Biochemist: Our target is a tetratricopeptide repeat protein from Permianibacter aggregans: MMNRTIVFCALVFSTVSMANELDMEQFEGELESAFACDDARDNLIYQDAILLEREGDLASASELFCNLAAAGDDRAQFKYADFLQKNAKNRSAVVIASALANLSNQVYKSARKSQLIEALEQTLSDHEKDLRNSLFSKMVGVFSTGNRLDGNQYLSKKDLDKLRDKKRLFTGSRIKREDAKSLPLRGHGN

The starting design is a nanobody: QVQLQESGGGLVQAGGSLTLSCAVSGLRLFRYAMGWFRQAPGKEREFVAAIRVWVGKTYYTDSVKGRFTISRDNAKNTVFLQMNSLKPEDTAVYYCAAVRAYSSRDYSDESTYDYWGQGTQVTVSS

Predicted starting complex, target first:
């Protein structure tokens, strides 16, 4: 009856429809897990996460993006939302990514943020949109946004090399504030 | 550094009410479970109540169910313990504590918690 394409689409929609209600226990666990990242309160600067990402240490970069996102850095909120959706193993992670991407775009808007938001919107069911909206409201109550956490957006190559050397001993932790303070201050970035 | 500061303790008559507060600095409350423990003189510290702050799930020891309510105010980074129908056996030093929230943790186990306050005295007279 259905062609190959229609059968695939119908099977995908039927599977999603049969599991369209998120288990609230699973969603709550996934929400807590997504933001279980931070043990340190010092040395939260966006450039550290970017350095880790550029060096290919995506696990450490994503953990630092998570901490910066919770602290209100809109750039990190976007980066962490993108990480969550790319690594999503369930629908809860996609819903969380959508809420966080929307939050990231509240104060400093950009085309790249809007593209991620729209791409995620296209995949959400009506129930998932309701959960995303509820989560967004809770995020606004607990996260600020547009609070950019860096002392210096522009660092020399020498300063970046010095910072990377210190961070190679930084397994699952954050660079300490005193180490970050030793870097020369440069202009503000976004 | 993480600091947990209890307040609101004092002397109260049996049957009375009291609200304890735990103001938190150095962490973002939403990622945590917050617990209240109490220690009467000469006794081991015991679990009273806990809340997984973001998801809002609460846990109570049996002797306080229906009388005590744990709640939070994320904007103030503060957790509360509303204590009603107080009894002399509720007399203790009350401590707040914090640990990262995970669905699999036993929040009644004091050894789970990473951060502790200094305590506030609650005395319930007959």
């Amino acid at each position: 009856m259905m062609n190959r394409t229609i059968v695939f689409c119908a099977l995908v929609f039927s599977t999603v429809s049969m599991a369209n209600e998120l288990d609230m226990e699973q969603f709550e666990g996934e929400l807590e897990s997504a933001f279980a990242c931070d043990d340190a309160r010092d040395n939260l600067i966006y450039q550290d996460a970017i350095l880790l990402e550029r060096e290919g240490d995506l696990a450490s970069a994503s953990e630092l993006f998570c901490n910066l996102a919770a602290a209100g850095d809109d750039r990190a909120q976007f980066k962490y939302a993108d990480f969550l959706q790319k690594n999503a193993k369930n629908r809860s992670a996609v819903v969380i990514a959508s809420a966080l991407a929307n939050l990231s775009n509240q104060v400093y808007k950009s085309a790249r943020k809007s593209q991620l938001i729209e791409a995620l919107e296209q995949t959400l069911s009506d129930h998932e949109k309701d959960l995303r909206n509820s989560l967004f409201s809770k995020m606004v109550g607990v996260f600020s946004t547009g609070n950019r956490l860096d002392g210096n957006q522009y660092l020399s190559k020498k300063d970046l090399d010095k910072l990377r050397d210190k961070k190679r001993l930084f397994t699952g932790s954050r660079i300490k504030r005193e180490d970050a303070k030793s870097l020369p201050l440069r202009g503000h970035g976004n | 550094q993480v600091q947990l500061q209890e307040s609101g303790g004092g002397l109260v008559q049996a049957g009375g009410s009291l609200t304890l507060s735990c103001a938190v600095s150095g962490l973002r409350l939403f990622r945590y479970a917050m617990g209240w423990f109490r220690q009467a003189p000469g006794k081991e510290r015991e679990f009273v109540a806990a809340i997984r702050v973001w998801v809002g799930k609460t846990y109570y020891t049996d002797s306080v169910k229906g009388r005590f309510t744990i709640s939070r105010d994320n904007a103030k980074n503060t957790v509360f313990l509303q204590m009603n129908s107080l009894k002399p056996e509720d007399t203790a030093v009350y401590y707040c504590a914090a640990v990262r929230a995970y669905s699999s943790r036993d929040y009644s186990d004091e050894s789970t918690y990473d951060y502790w306050g200094q305590g506030t005295q609650v005395t319930v007279s007959s």

How does it sit on the target?

Structural biologist: The prediction gives it no reliable placement. All structures and binding effects here are computed, so treat them as plausible guesses rather than measurements. Numbering runs sequentially along each chain, without an antibody scheme.

Biochemist: The first round combines V55R in the nanobody's CDR2 with A101Y in CDR3. What happens?

Structural biologist: Predicted affinity is lower. Both side chains grow, but neither design docks convincingly, so contacts cannot explain why. The start remains the current lead.

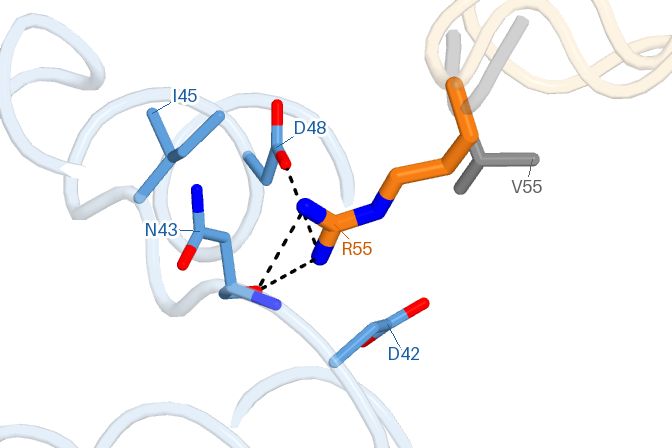
V55R near target D42, N43, I45 and D48, with the old binder overlaid on the new pose, the old side chain gray, the new one orange and target residues blue. Each close-up shows one of several predicted models, with close polar atoms joined by dashes; a bond that most other predictions lack is treated as absent in the text.

Biochemist: What about A101R alone?

Structural biologist: It also lowers predicted affinity. The added positive charge leaves the placement uncertain, with no dependable contacts to interpret.

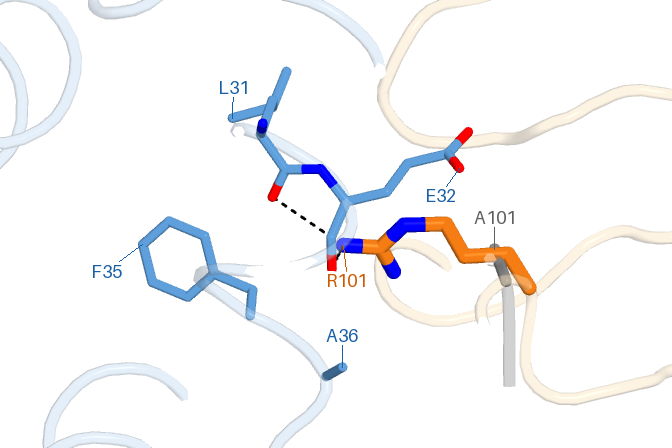
A101R near target L31, E32, F35 and A36.

Biochemist: And W54F, in CDR2?

Structural biologist: Predicted affinity is much higher, making this the current lead. A well-defined pose emerges, with F54 against the target's L31, F35, K138, V142 and F143. That largely hydrophobic patch probably accommodates a compact phenyl ring better than tryptophan's bulkier indole.

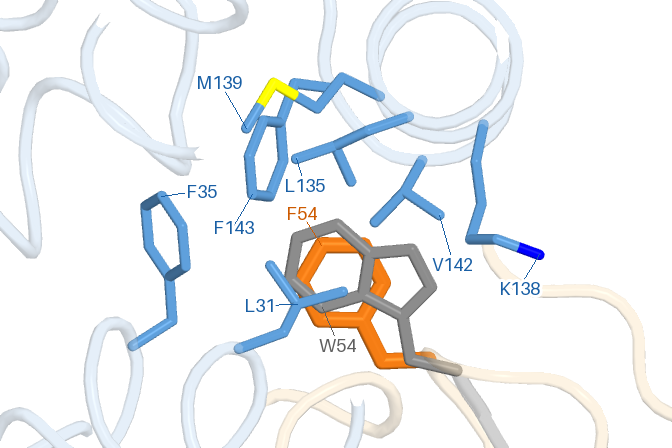
W54F with target L31, F35, K138, V142 and F143.

Biochemist: How does R28S in CDR1 fare?

Structural biologist: Its predicted affinity is far lower. R28 hydrogen-bonds to target D39 through its own backbone, and also to the backbone of target N67. With serine the pose becomes uncertain, perhaps because it lacks arginine's reach.

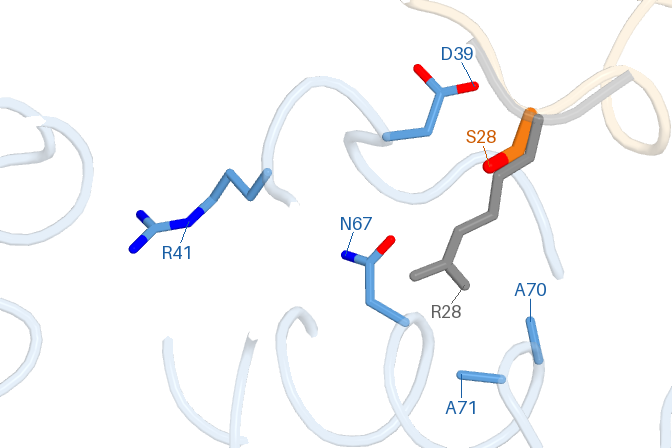
R28S, overlaid on the earlier pose, near target D39, N67 and A70.

Biochemist: Next is R52P, in CDR2.

Structural biologist: Again, much lower predicted affinity, and no settled pose. Proline cannot keep R52's salt bridge to target E32, and it may also distort the loop carrying F54.

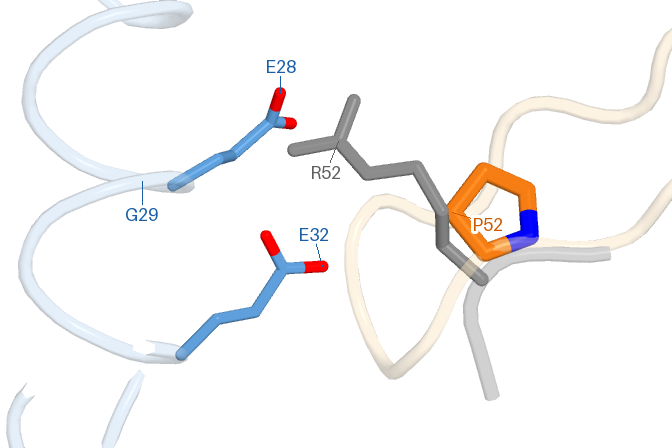
R52P, overlaid on the earlier pose, near target E28 and E32.

Biochemist: What does R28M/R31Y do to CDR1?

Structural biologist: Predicted affinity ends up far lower, and the placement dissolves. Besides R28's bonds, this puts R31's network at stake: packing and backbone hydrogen bonds at target F35 and C37, a salt bridge to D39 and a hydrogen bond to N67. Both positive charges go together, so I cannot apportion the loss.

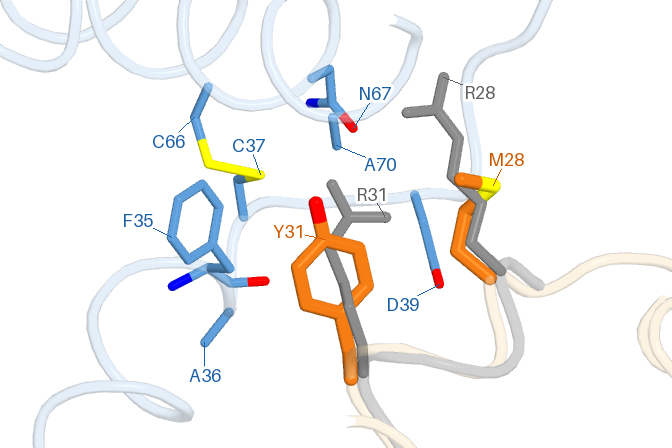
R28M/R31Y, overlaid on the earlier pose, near target F35, C37, D39 and N67.

Biochemist: And F30M in CDR1 with R100Y in CDR3?

Structural biologist: That pair has much lower predicted affinity and no trustworthy pose. F30 rests on target F35, A70, V142 and F143, while R100 bonds to the A36 and C37 backbone and pairs with D39. Flexible methionine might fill the ring's space poorly, or tyrosine might crowd the target's loop.

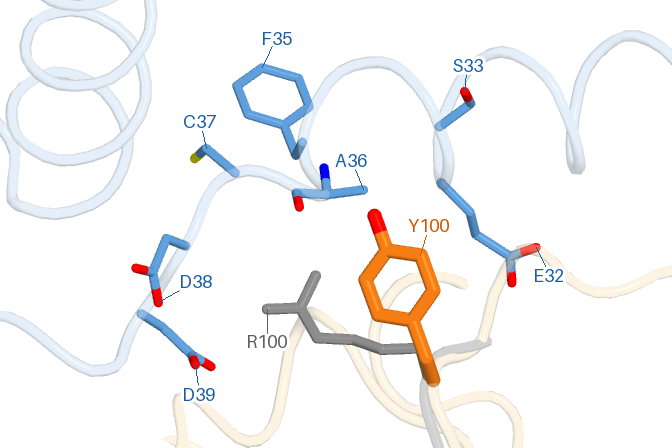
R100Y, overlaid on the earlier pose, near target A36, C37 and D39.

Biochemist: Now R100L/S103R, both in CDR3.

Structural biologist: Predicted affinity is higher, and we carry both forward. L100 makes no consistent contact, while position 103 goes from grazing target E25, G29 and E32 to grazing L185. The pose shifts, bringing the nanobody's Y102 against target E32 and S33. That packing may help, though neither replacement can be credited alone. R100's salt bridge is apparently dispensable.

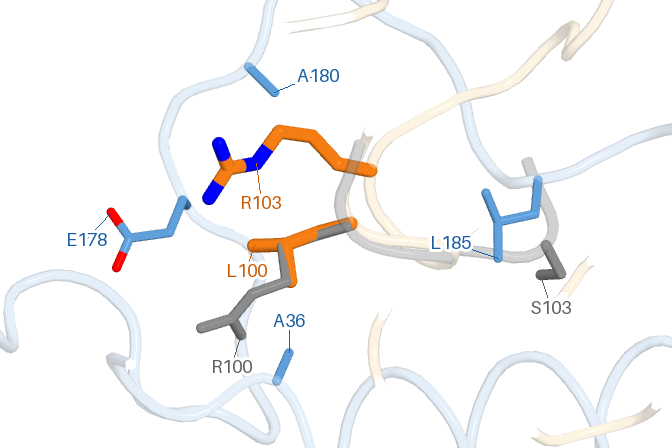
R100L/S103R, with the old binder overlaid on the new pose, near target A36, E178 and L185.

Biochemist: What comes of K57R in CDR2 with Y102G?

Structural biologist: Predicted affinity is essentially unchanged, so the current lead stays. Arginine preserves lysine's salt bridge to target E28. Glycine gives up Y102's packing on target E32, S33, A36 and R177, and the nanobody's R31 slips off F35 as the pose moves. So the tyrosine's packing may matter less than it appeared to.

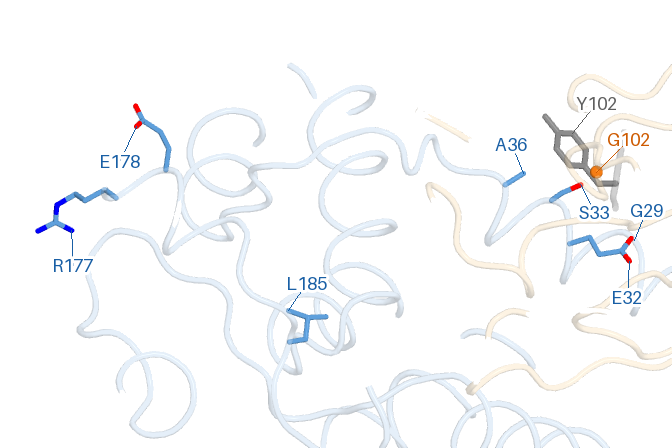
Y102G near target E32, S33, A36 and R177.

Biochemist: How about R28I with R105G in CDR3?

Structural biologist: Far lower predicted affinity, with no clear docking. In the current lead, R28 lies against target A70, and R105 shares a backbone hydrogen bond with target R186. Branched isoleucine could fit badly, or glycine could loosen CDR3.

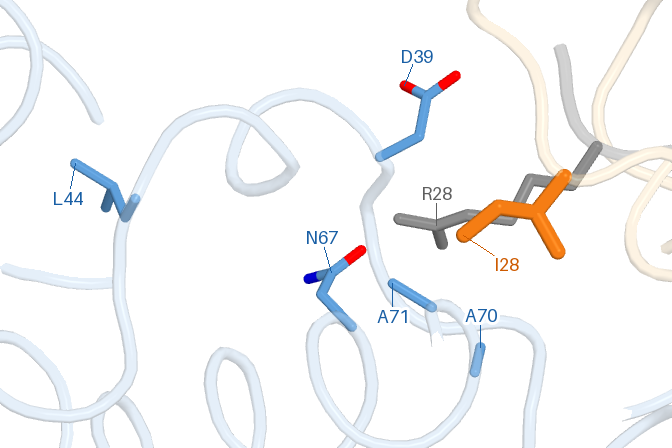
R28I near target D39, N67, A70 and A71.

Biochemist: What does R31H do by itself?

Structural biologist: It makes predicted affinity much lower and the pose uncertain. Histidine is shorter and mostly neutral, so it probably cannot both reach the target's C37 backbone and pair with D39.

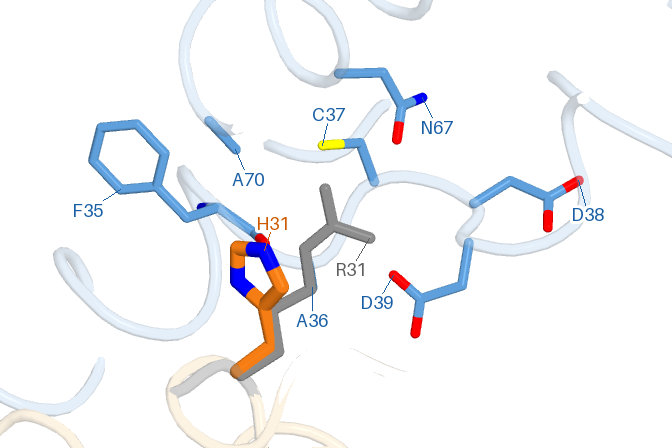
R31H, overlaid on the earlier pose, near target F35, C37, D39 and N67.

Biochemist: And R31Y by itself?

Structural biologist: Predicted affinity is far lower here too. The nanobody docks differently, with Y31 merely brushing target Q47 and arginine's network gone. An uncharged ring seems ill suited to the site beside D39.

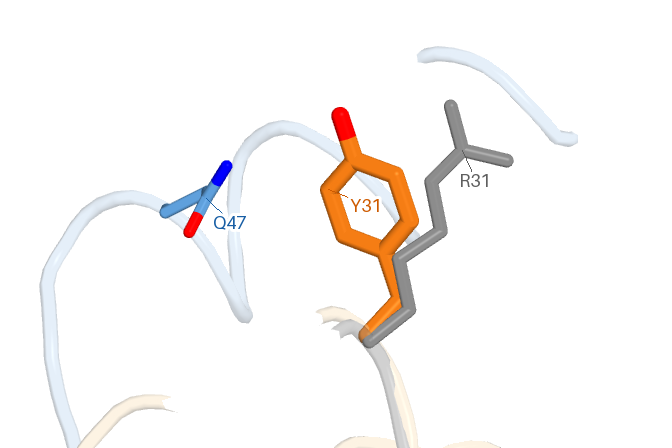
R31Y near target Q47, with the old binder overlaid on the new pose.

Biochemist: Then comes R31K/Y102G.

Structural biologist: This has higher predicted affinity and becomes the current lead. Lysine, flexible and positive, keeps the D39 salt bridge, packing on F35 and C37, and hydrogen bonds to N67 and the C37 backbone. G102 only skims the target. In the shifted pose, the nanobody's L27 meets D39, and L100 and R103 engage A36, although F54 leaves F35. Removing tyrosine may let CDR3 settle closer, but the replacements' shares are unresolved.

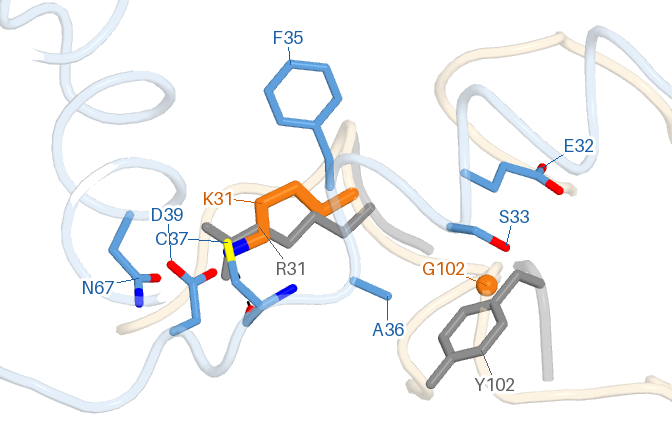
R31K/Y102G with target E32, F35, A36, C37, D39 and N67.

Biochemist: What about V55I with Y107S in CDR3?

Structural biologist: Predicted affinity moves higher, so both are kept. Isoleucine lies against target E28 and E32 as valine did, and serine loses tyrosine's faint touch on E32. F54 regains F35, while L27 leaves D39 and K31 loses its C37 packing and N67 bond. These trades don't clearly explain the gain.

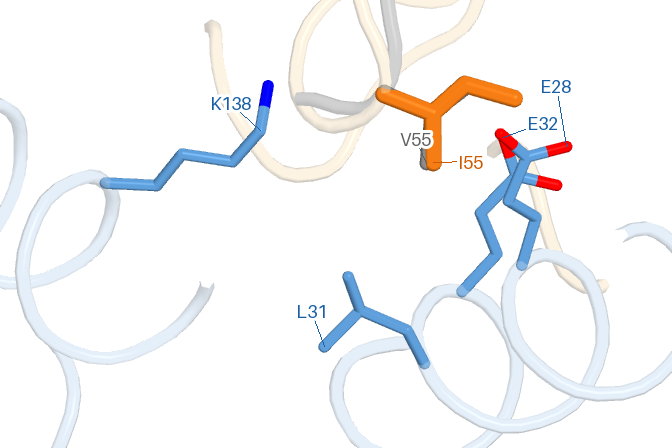
V55I near target E28, L31 and E32.

Biochemist: And G26N in CDR1 with F54Y?

Structural biologist: The result is lower predicted affinity. Position 26 hardly touches target D39 either way. Y54 adds a backbone hydrogen bond to K138 but loses F35. Elsewhere L27 regains D39, and R103 loses a salt bridge to target D38. A hydroxyl may be unwelcome in that greasy patch, though G26N could contribute.

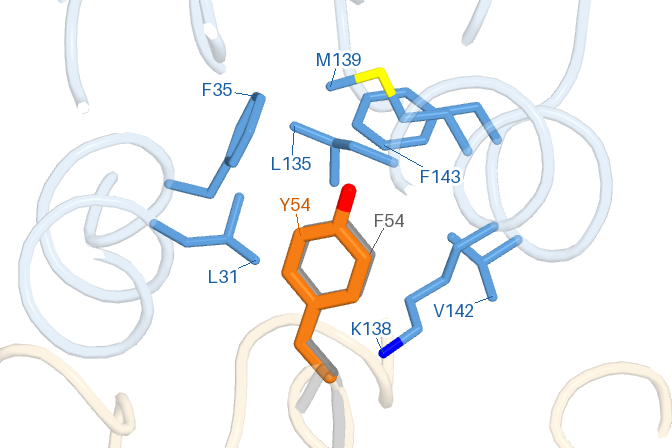
F54Y with target L31, F35, K138 and V142.

Biochemist: How does K31R/Y32K in CDR1 turn out?

Structural biologist: Predicted affinity is much lower. R31 keeps the D39 salt bridge, and K32 replaces tyrosine's hydrogen bond to D39 with another. But the pose shifts, pulling the nanobody's R28 off D39 and A70, and F30 off F35. Since earlier leads carried R31, I suspect Y32K, without proof.

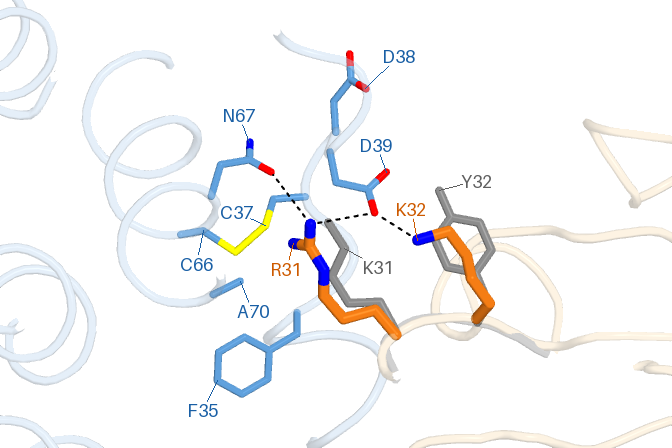
K31R/Y32K with target F35, C37, D39, N67 and A70.

Biochemist: What if I55V restores the valine?

Structural biologist: Predicted affinity holds about level, and the current lead keeps isoleucine. Both pack on target E28 and E32, despite a shift in pose. This suggests that Y107S supplied the earlier gain.

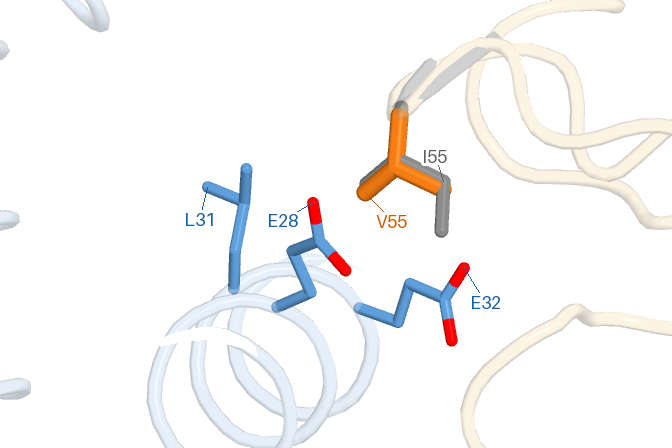
I55V, with the old binder overlaid on the new pose, near target E28, L31 and E32.

Biochemist: And I55V/R103S?

Structural biologist: Now predicted affinity is lower. Valine packs as before and the nanobody's K31 regains C37 packing, but serine loses R103's hydrogen bond to the A36 backbone and salt bridge to D38. Because I55V alone is neutral, losing that arginine is the likely cause.

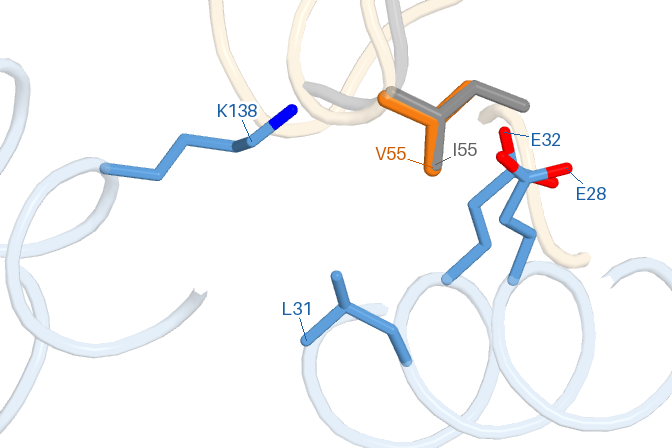
I55V near target E28, L31, E32 and K138.

Biochemist: Which design is best overall?

Structural biologist: The one carrying R31K/W54F/V55I/R100L/Y102G/S103R/Y107S, with a confidently modelled interface and far higher predicted affinity than the start: QVQLQESGGGLVQAGGSLTLSCAVSGLRLFKYAMGWFRQAPGKEREFVAAIRVFIGKTYYTDSVKGRFTISRDNAKNTVFLQMNSLKPEDTAVYYCAAVLAGRSRDSSDESTYDYWGQGTQVTVSS

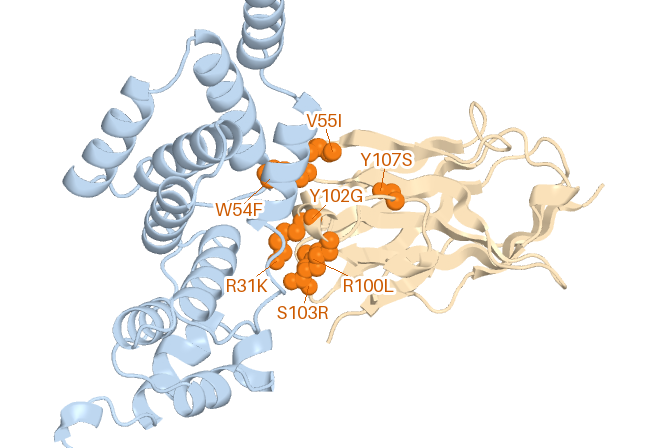
The final complex, with the target pale blue, the nanobody pale orange and side chains that differ from the start as orange spheres.

Biochemist: So what does this target want from a binder?

Structural biologist: The predictions favor phenylalanines at nanobody positions 54 and 30, covering the hydrophobic helical surface around target F35 and V142. Around them, they favor long, positive side chains facing acids: lysine or arginine at 31 for D39, R52 for E32, lysine or arginine at 57 for E28, and R103 for D38. They also favor keeping R28 against A70 and A71, and Y32 hydrogen-bonded to D39. Valine or isoleucine serves at 55, and CDR3 accepts leucine at 100 and small residues at 102 and 107.

They argue against tryptophan at 54, histidine or tyrosine at 31, proline at 52 and serine at 28 or 103. With less certainty, they also disfavor tyrosine at 54 and lysine at 32, where a new salt bridge comes at the expense of neighboring contacts.